Biochemist: The target is a heavy metal transporter from Actinomycetes, possibly just one domain of it.

Target sequence: MHTSEFVVQRMSCGGCETSVREAVSQLPGVTDVQVSAQSGRLVVTGQQPVDDAAVLAAVDAAGYRASSV

Starting antibody Fv: VH: QVQLQESGPGLVKPSETLSLTCTVSGGSISSRLWSWIRQPPGKGLEWIGYIIVGVTPNYNPSLRSRVTISVDTSKNQFSLKLSSVTAADTAVYYCARVLVSETTSSSPFDIWGQGTMVTVSS VL: DIQMTQSPSSLSASVGDRVTITCQASQDIDDDLNWYQQKPGKAPKLLIYDADTLQTGVPSRFSGSGSGTDFTFTISSLQPEDIATYYCQQTHGGPRTFGLGTKVDIK

The predicted pose of the binder on its target:
């Protein structure tokens, strides 16, 4: 089990959380996604390490920007 | 270096489906954001949609009912299908890579294919 | 959708002139603004991203500025090889949208 943490910018509502969660959850190898609009925290869990670049791209496709912690 | 090349038929009949493929070389298609853009002759640029391997594509609402973007990781390719075409769909079609990084906020198209002209005509 | 109003639609200038192109967004887009150069028969080429950051390999005579709704692109000293159409693009929200372009010619 491998976990990666990110900060998502300009995420301020529940709809924003859903969009980010849906996009990131679809990435190959992802088993769990925790996201909070209040803190901007995004935690991605997989059976193997998830490519950080893929997470950044998925968050961008959802309309937001992320950086790794 | 990563390079992109569009391929597909240059002539499509009205009401049929336009089908194009972008081949990515010098890098993996996985873990990157890819896009299709088009440009009617003598006119400006229109974004068609985005795709990441494994994620439901994001489309321009103006085209969403007719557009499918898909990926084939085994061939390192992504594809565009546009259904029910008319003369208004005549354009140069480009594939592009979207630059996404921790230091870039504007997500530009940093690498483009050379473009392929598609004409919709009887 | 965020509309991008680009001005002028075309211009002619002499070699060595300063050229200024503007884009206005229909709403605040922070600095989520890109500039592209397209030479006749070629694909667009990224020049500037994040409103004012020069892409690697782009000559320093090109620059960008602005934030919010008003953005400016400048060629400090126009060269013959700068004949092209220039486009702005916003990526802040909704479908990515481009300005209609500015055609730059040498007189």
């Amino acid at each position: 089990m491998h976990t990666s943490e990110f900060v998502v910018q300009r995420m301020s509502c529940g709809g924003c959380e859903t969009s980010v969660r849906e996009a990131v959850s679809q990435l190959p190898g992802v088993t769990d996604v925790q996201v909070s609009a209040q803190s901007g925290r995004l935690v991605v869990t997989g059976q193997q390490p998830v490519d950080d670049a893929a997470v950044l791209a998925a968050v961008d496709a959802a309309g937001y920007r992320a950086s790794s912690v | 270096q990563v390079q992109l090349q569009e391929s597909g038929p240059g002539l499509v009949k009205p009401s049929e489906t336009l089908s194009l493929t972008c081949t990515v070389s010098g890098g993996s298609i996985s873990s990157r954001l890819w896009s299709w853009i088009r440009q009617p002759p003598g006119k400006g640029l229109e974004w068609i949609g985005y795709i990441i391997v494994g994620v439901t594509p994001n489309y321009n609402p103006s085209l969403r009912s007719r557009v499918t973007i898909s990926v084939d990781t085994s061939k390192n390719q992504f594809s565009l299908k546009l259904s029910s075409v008319t003369a208004a769909d005549t354009a140069v079609y480009y594939c592009a890579r979207v630059l996404v990084s921790e230091t870039t906020s504007s997500s530009p198209f940093d690498i483009w294919g050379q473009g392929t002209m598609v004409t919709v005509s009887s | 959708d965020i509309q991008m109003t680009q001005s002028p639609s075309s211009l002619s200038a002499s070699v060595g002139d300063r050229v200024t192109i503007t884009c206005q967004a229909s709403q605040d887009i922070d600095d989520d603004l890109n500039w592209y150069q397209q030479k006749p028969g070629k694909a667009p080429k990224l020049l500037i991203y994040d409103a004012d950051t020069l892409q690697t390999g782009v000559p320093s005579r090109f620059s960008g500025s602005g934030s919010g709704t008003d953005f400016t692109f400048t060629i400090s000293s126009l060269q013959p090889e700068d004949i092209a159409t220039y486009y702005c693009q916003q990526t802040h929200g909704g479908p990515r949208t481009f300005g209609l372009g500015t055609k730059v010619d040498i007189k």

Structural biologist: The structures and binding outcomes here all come from prediction, not measurement.

Biochemist: Numbering each chain sequentially, with H: for heavy, L: for light and target residues unprefixed, how does H:L33I/H:I52Y fare?

Structural biologist: It comes out behind the starting design in the prediction. H:Leu33 in CDR-H1 rests against Asp60, and H:Ile52 in CDR-H2 against Ala57 and Ala58, all helical residues. The variant has no reliable pose. Altered branching or a bulky ring may fit poorly against this helix.

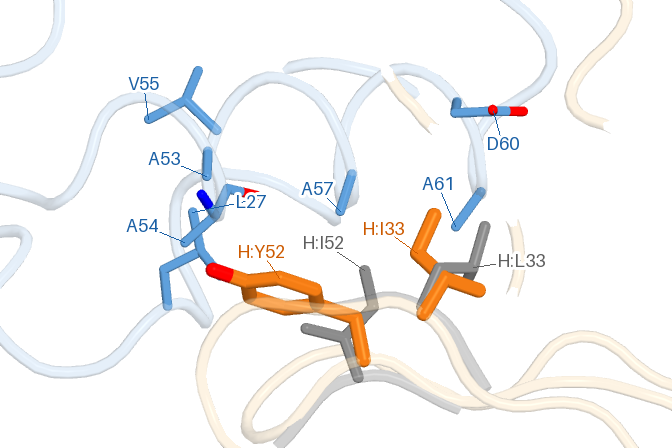
H:L33I/H:I52Y overlaid on the earlier pose near Ala57 and Asp60, with old side chains gray, new ones orange and target residues blue. These views use one predicted model apiece and draw its polar contacts as dashes; the discussion ignores those that don't recur across predictions.

Biochemist: What about H:G54Q/H:V55I in CDR-H2?

Structural biologist: This design also falls behind in the prediction. H:Gly54 only grazes Gln26 and Pro28, while H:Val55 nestles against Ala23, Gln26 and Leu27. Both edits add bulk, and the binding mode becomes uncertain, so space may be tight here.

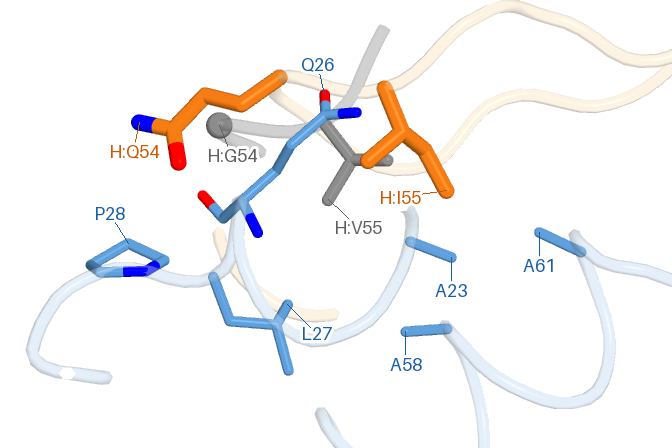
H:G54Q/H:V55I beside Ala23, Gln26, Leu27 and Pro28.

Biochemist: And H:S31H alone?

Structural biologist: In the prediction, it comes out behind. H:Ser31 in CDR-H1 hydrogen-bonds to Asp51 and touches Ala54. With histidine, the complex cannot be placed with confidence. A ring probably struggles to reproduce the small hydroxyl's bond.

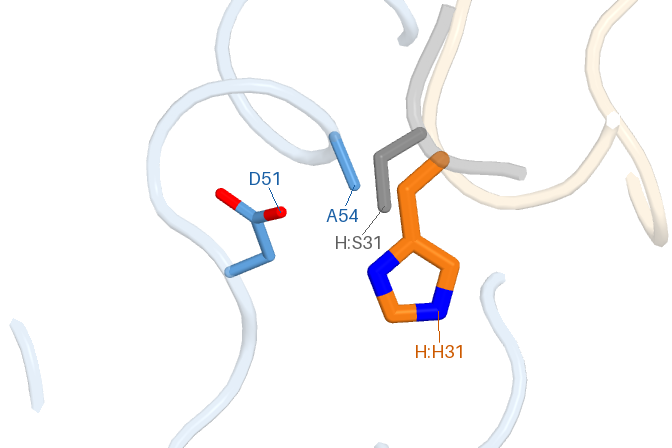
H:S31H with Asp51 and Ala54.

Biochemist: What does H:Y50M/H:T104S do?

Structural biologist: It comes out ahead in the prediction and becomes the working design. Tyrosine and methionine at H:50 in CDR-H2 both just brush Ala61, and neither residue at H:104 in CDR-H3 holds a lasting contact. Elsewhere, H:Val100 gains packing on Ala57, and H:Glu102 on Leu56. The loops may settle differently, though neither edit can be singled out.

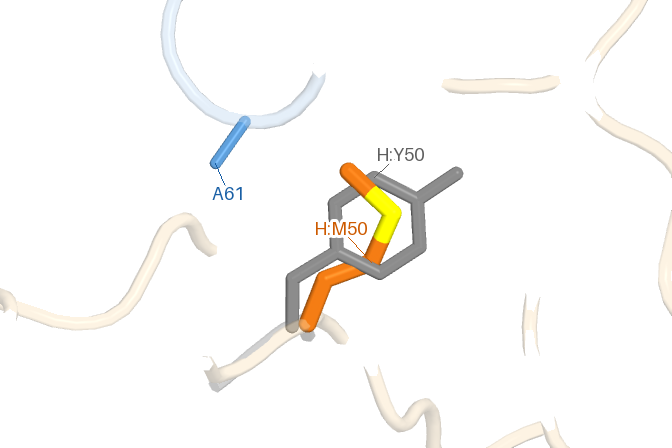
H:Y50M next to Ala61.

Biochemist: On that background, how is H:S31E/H:L33H?

Structural biologist: Far behind the working design in the prediction. Neither the H:Ser31 bond to Asp51 nor the H:Leu33 packing on Asp60 has a trustworthy modelled replacement. Glutamate would bring negative charge toward Asp51, and histidine replaces a nonpolar side chain with a polar ring; either could hurt.

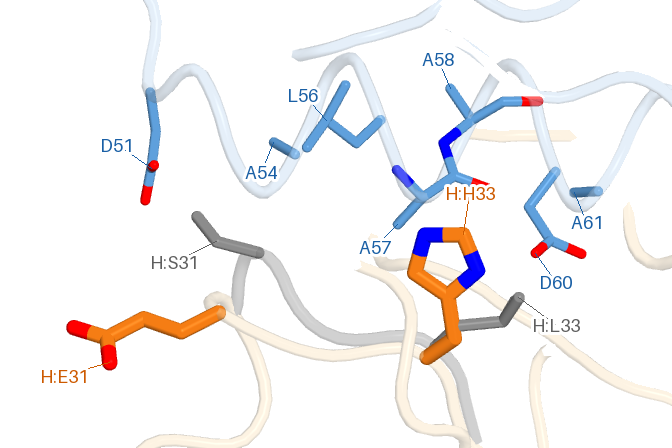
H:S31E/H:L33H overlaid on the earlier pose near Asp51, Ala54 and Asp60.

Biochemist: And H:S101L/L:R96S, one edit in each CDR3?

Structural biologist: The prediction puts it far behind, with no dependable pose. H:Ser101 hardly reaches Leu56, but L:Arg96 forms a salt bridge with Asp60, despite lying near the positive Arg65. Serine cannot supply that charge, a plausible cost, although the leucine may contribute too.

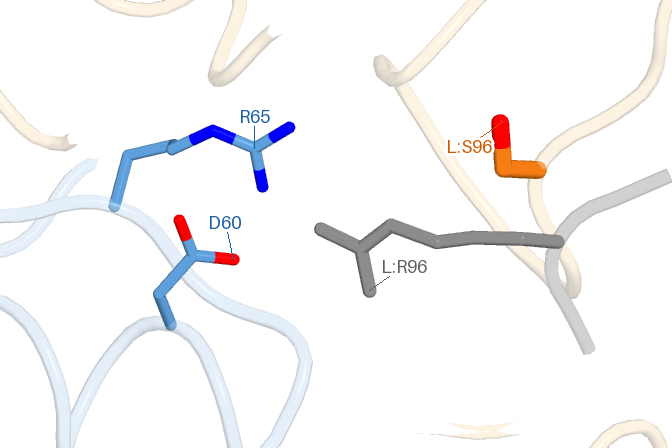
L:R96S with Asp60 and Arg65.

Biochemist: What happens with H:V55F?

Structural biologist: That single edit leaves the design far behind in the prediction. Valine fits against Ala23, Gln26 and Leu27, whereas phenylalanine yields no convincing complex. Both are hydrophobic, so size or shape is the likely problem.

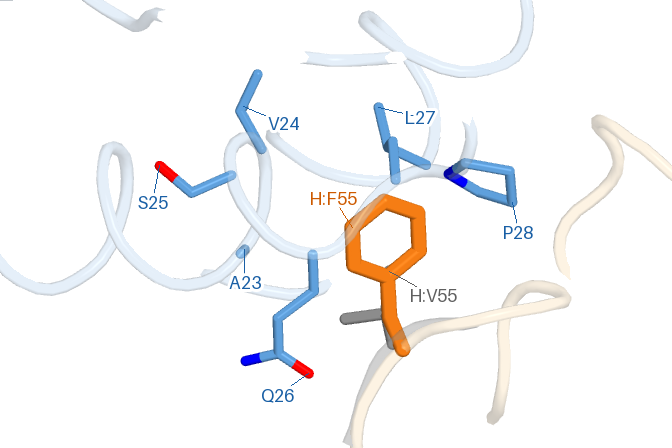
H:V55F overlaid on the earlier pose near Ala23, Gln26 and Leu27.

Biochemist: How about H:E102D in CDR-H3?

Structural biologist: It moves ahead in the prediction, so the working design takes it on. Glutamate packs against Leu56 and Ser67 and hydrogen-bonds to Ser68, but sits near the negative Asp52. Aspartate gives up Leu56, lies against Ser67 and Ser68, and bonds to both the backbone and side chain of Ser68. The shorter reach seems to suit this strand while avoiding repulsion.

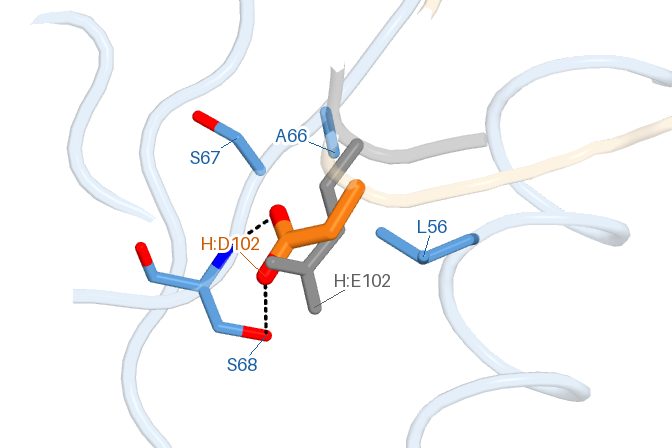
H:E102D with Leu56, Ser67 and Ser68.

Biochemist: Where does H:T56Y/H:S107K land?

Structural biologist: Far behind in the prediction, without a credible pose. H:Thr56 in CDR-H2 bonds to Gln26 through backbone and side chain, and H:Ser107 in CDR-H3 bonds to Asp60 and Arg65. Tyrosine puts its hydroxyl much farther out, and lysine could attract Asp60 but repel Arg65. Either might disrupt these short links.

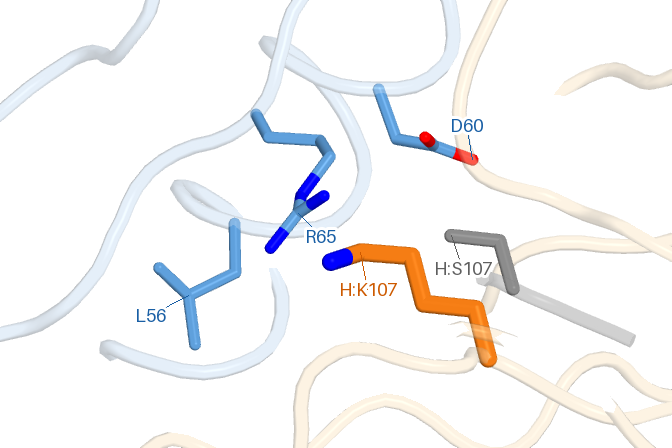
H:S107K with Leu56, Asp60 and Arg65.

Biochemist: And H:S31R/H:D102E?

Structural biologist: This pair comes out behind in the prediction. H:Arg31 trades serine's hydrogen bond to Asp51 for a salt bridge and still packs on Asp51 and Ala54. H:Glu102 returns to Leu56 and the vicinity of Asp52, losing the Ser68 backbone bond and the packing along the strand. Reversing the earlier gain probably costs something; arginine's own effect is unresolved.

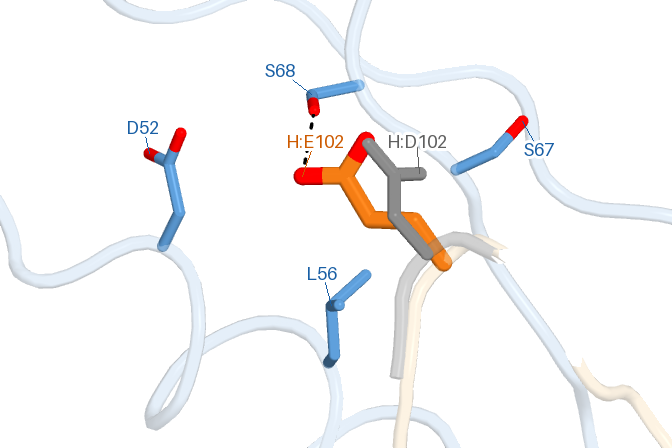
H:D102E with Asp52, Leu56, Ser67 and Ser68.

Biochemist: What of H:V100H?

Structural biologist: The design drops far behind in the prediction. H:Val100 in CDR-H3 sits against Leu56, Ala57 and Asp60, and histidine leaves the pose unresolved. A larger, polar ring presumably suits this partly nonpolar helix face poorly.

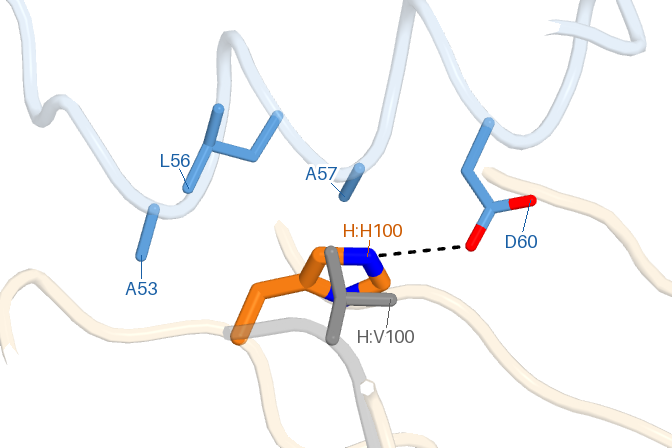
H:V100H with Leu56, Ala57 and Asp60.

Biochemist: How does L:T91S/L:H92Y in CDR-L3 compare?

Structural biologist: It comes out ahead in the prediction, and both edits join the working design. L:Ser91 keeps the backbone hydrogen bond to Arg65 but loses threonine's additional bond. L:Tyr92 packs on Arg10 as histidine does, with a backbone bond replacing histidine's hydrogen bond. Tyrosine's broad ring may suit arginine, but the contacts don't clearly explain the gain.

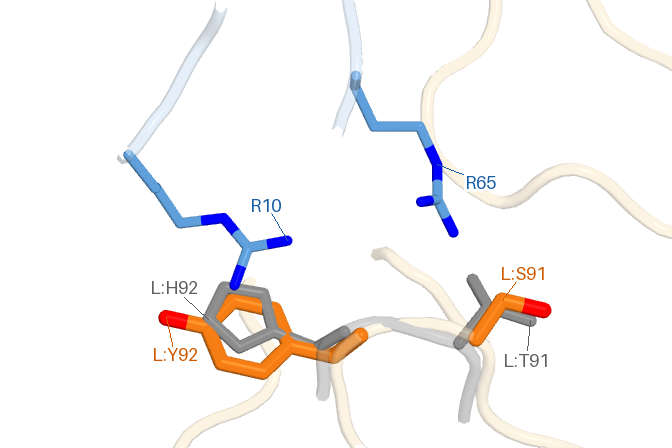
L:T91S/L:H92Y with Arg10 and Arg65.

Biochemist: And H:S101N/H:D102P?

Structural biologist: In the prediction it ends up far behind. H:Asn101 only skims Leu56, like serine. H:Pro102 packs on Leu56 but loses Ser67 and both bonds to Ser68, while H:Ser31 stops packing on Asp51. Proline has no polar side chain and constrains the loop, making it the likelier culprit.

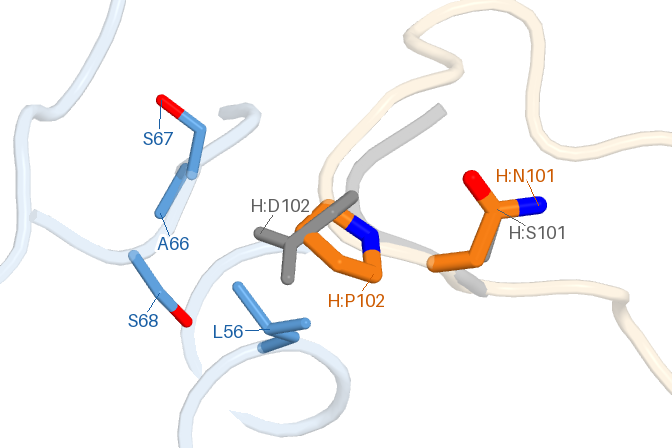
H:S101N/H:D102P with Leu56, Ser67 and Ser68.

Biochemist: What comes of H:S105T/L:P95T?

Structural biologist: The prediction places it ahead, making it the working design. H:Thr105 in CDR-H3 keeps serine's backbone bond and packing with Arg65. Neither residue at L:95 in CDR-L3 steadily touches the target. However, L:Asp30 and L:Asp32 regain the salt bridges to Arg10 seen at the start, and L:Gly93 adds a backbone bond to Arg65, while L:Tyr92 loses its backbone bond to Arg10. Removing proline may let the loop adjust, but the edits aren't separated.

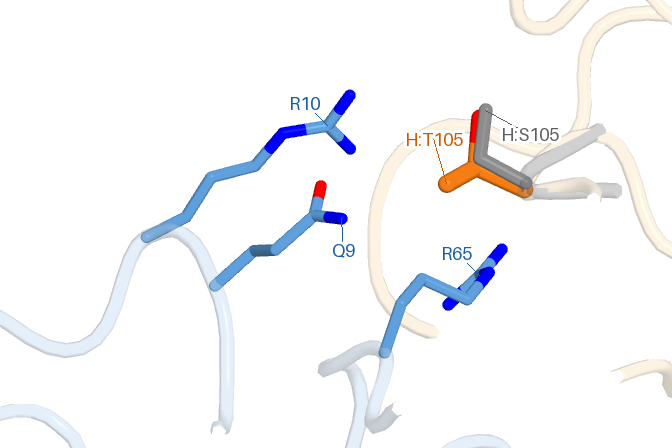
H:S105T with Gln9, Arg10 and Arg65.

Biochemist: How about H:L33G/L:G93I?

Structural biologist: It trails far behind in the prediction, and no pose is reliable. Glycine at H:33 removes the side chain that rests on Asp60. Isoleucine at L:93 may crowd or restrict the backbone that bonds to Arg65.

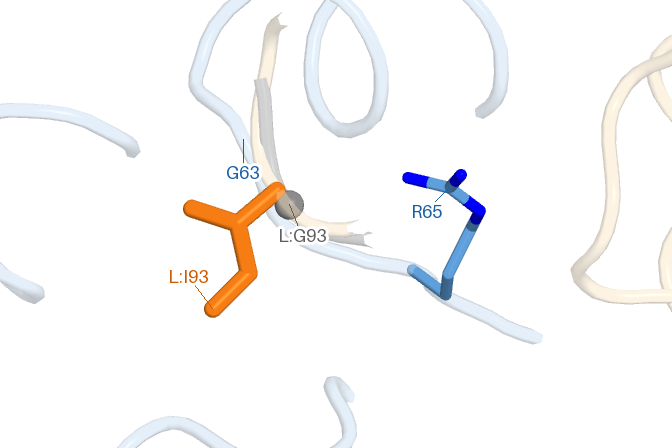
L:G93I with Gly63 and Arg65.

Biochemist: And H:V100L/L:D32S?

Structural biologist: This comes out far behind in the prediction. H:Leu100 keeps Ala57 and Asp60 but loses Leu56. In CDR-L1, L:Ser32 forfeits the Arg10 salt bridge and finds no stable partner. A bond from H:Asp102 to Ser68 also disappears, as do the H:Thr105 packing and L:Gly93 bond with Arg65. Altered shape and lost charge could both unsettle the interface.

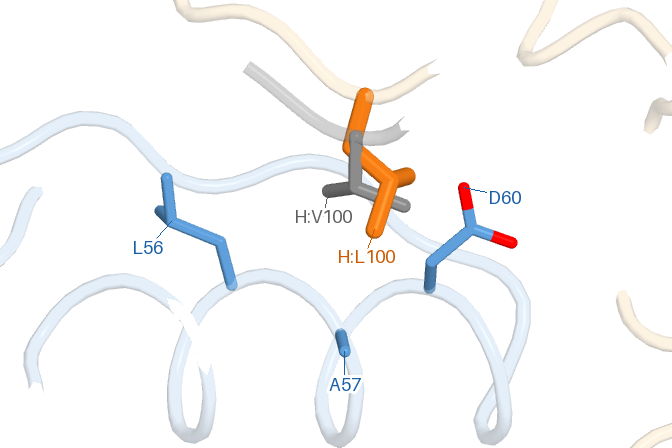
H:V100L with Leu56, Ala57 and Asp60.

Biochemist: Which design is best overall?

Structural biologist: The one carrying H:Y50M/H:E102D/H:T104S/H:S105T/L:T91S/L:H92Y/L:P95T. It comes out far ahead of the start in the prediction, with a confidently modelled interface.

Final sequence: VH: QVQLQESGPGLVKPSETLSLTCTVSGGSISSRLWSWIRQPPGKGLEWIGMIIVGVTPNYNPSLRSRVTISVDTSKNQFSLKLSSVTAADTAVYYCARVLVSDTSTSSPFDIWGQGTMVTVSS VL: DIQMTQSPSSLSASVGDRVTITCQASQDIDDDLNWYQQKPGKAPKLLIYDADTLQTGVPSRFSGSGSGTDFTFTISSLQPEDIATYYCQQSYGGTRTFGLGTKVDIK

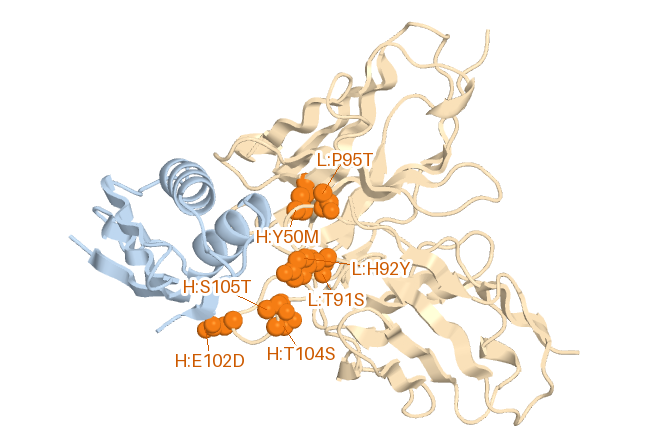
The whole final complex, with the target pale blue, the binder pale orange and side chains that differ from the start as orange spheres.

Biochemist: So what does this target want from a binder?

Structural biologist: Against the helices, the predictions favor compact aliphatic side chains: H:Val55 by Ala23, Gln26 and Leu27, H:Val100 by Leu56, Ala57 and Asp60, and H:Leu33 and H:Ile52 alongside. They favor short polar partners too: H:Ser31 for Asp51, H:Thr56 for Gln26, H:Ser107 for Asp60 and Arg65, and H:Asp102 for Ser68. H:Asn58 adds a bond to the Ala61 backbone.

Charges pair up in the preferred model, with L:Arg96 meeting Asp60, and L:Asp30 and L:Asp32 meeting Arg10, where L:Tyr92 also packs. Arg65 takes backbone bonds from H:Thr105, L:Ser91 and L:Gly93.

The predictions argue most directly against histidine at H:31 or H:100, phenylalanine at H:55, and the longer glutamate at H:102. From paired edits, and so less certainly, they also discourage removing the salt bridges, enlarging the short hydrogen-bonding residues or putting proline at H:102.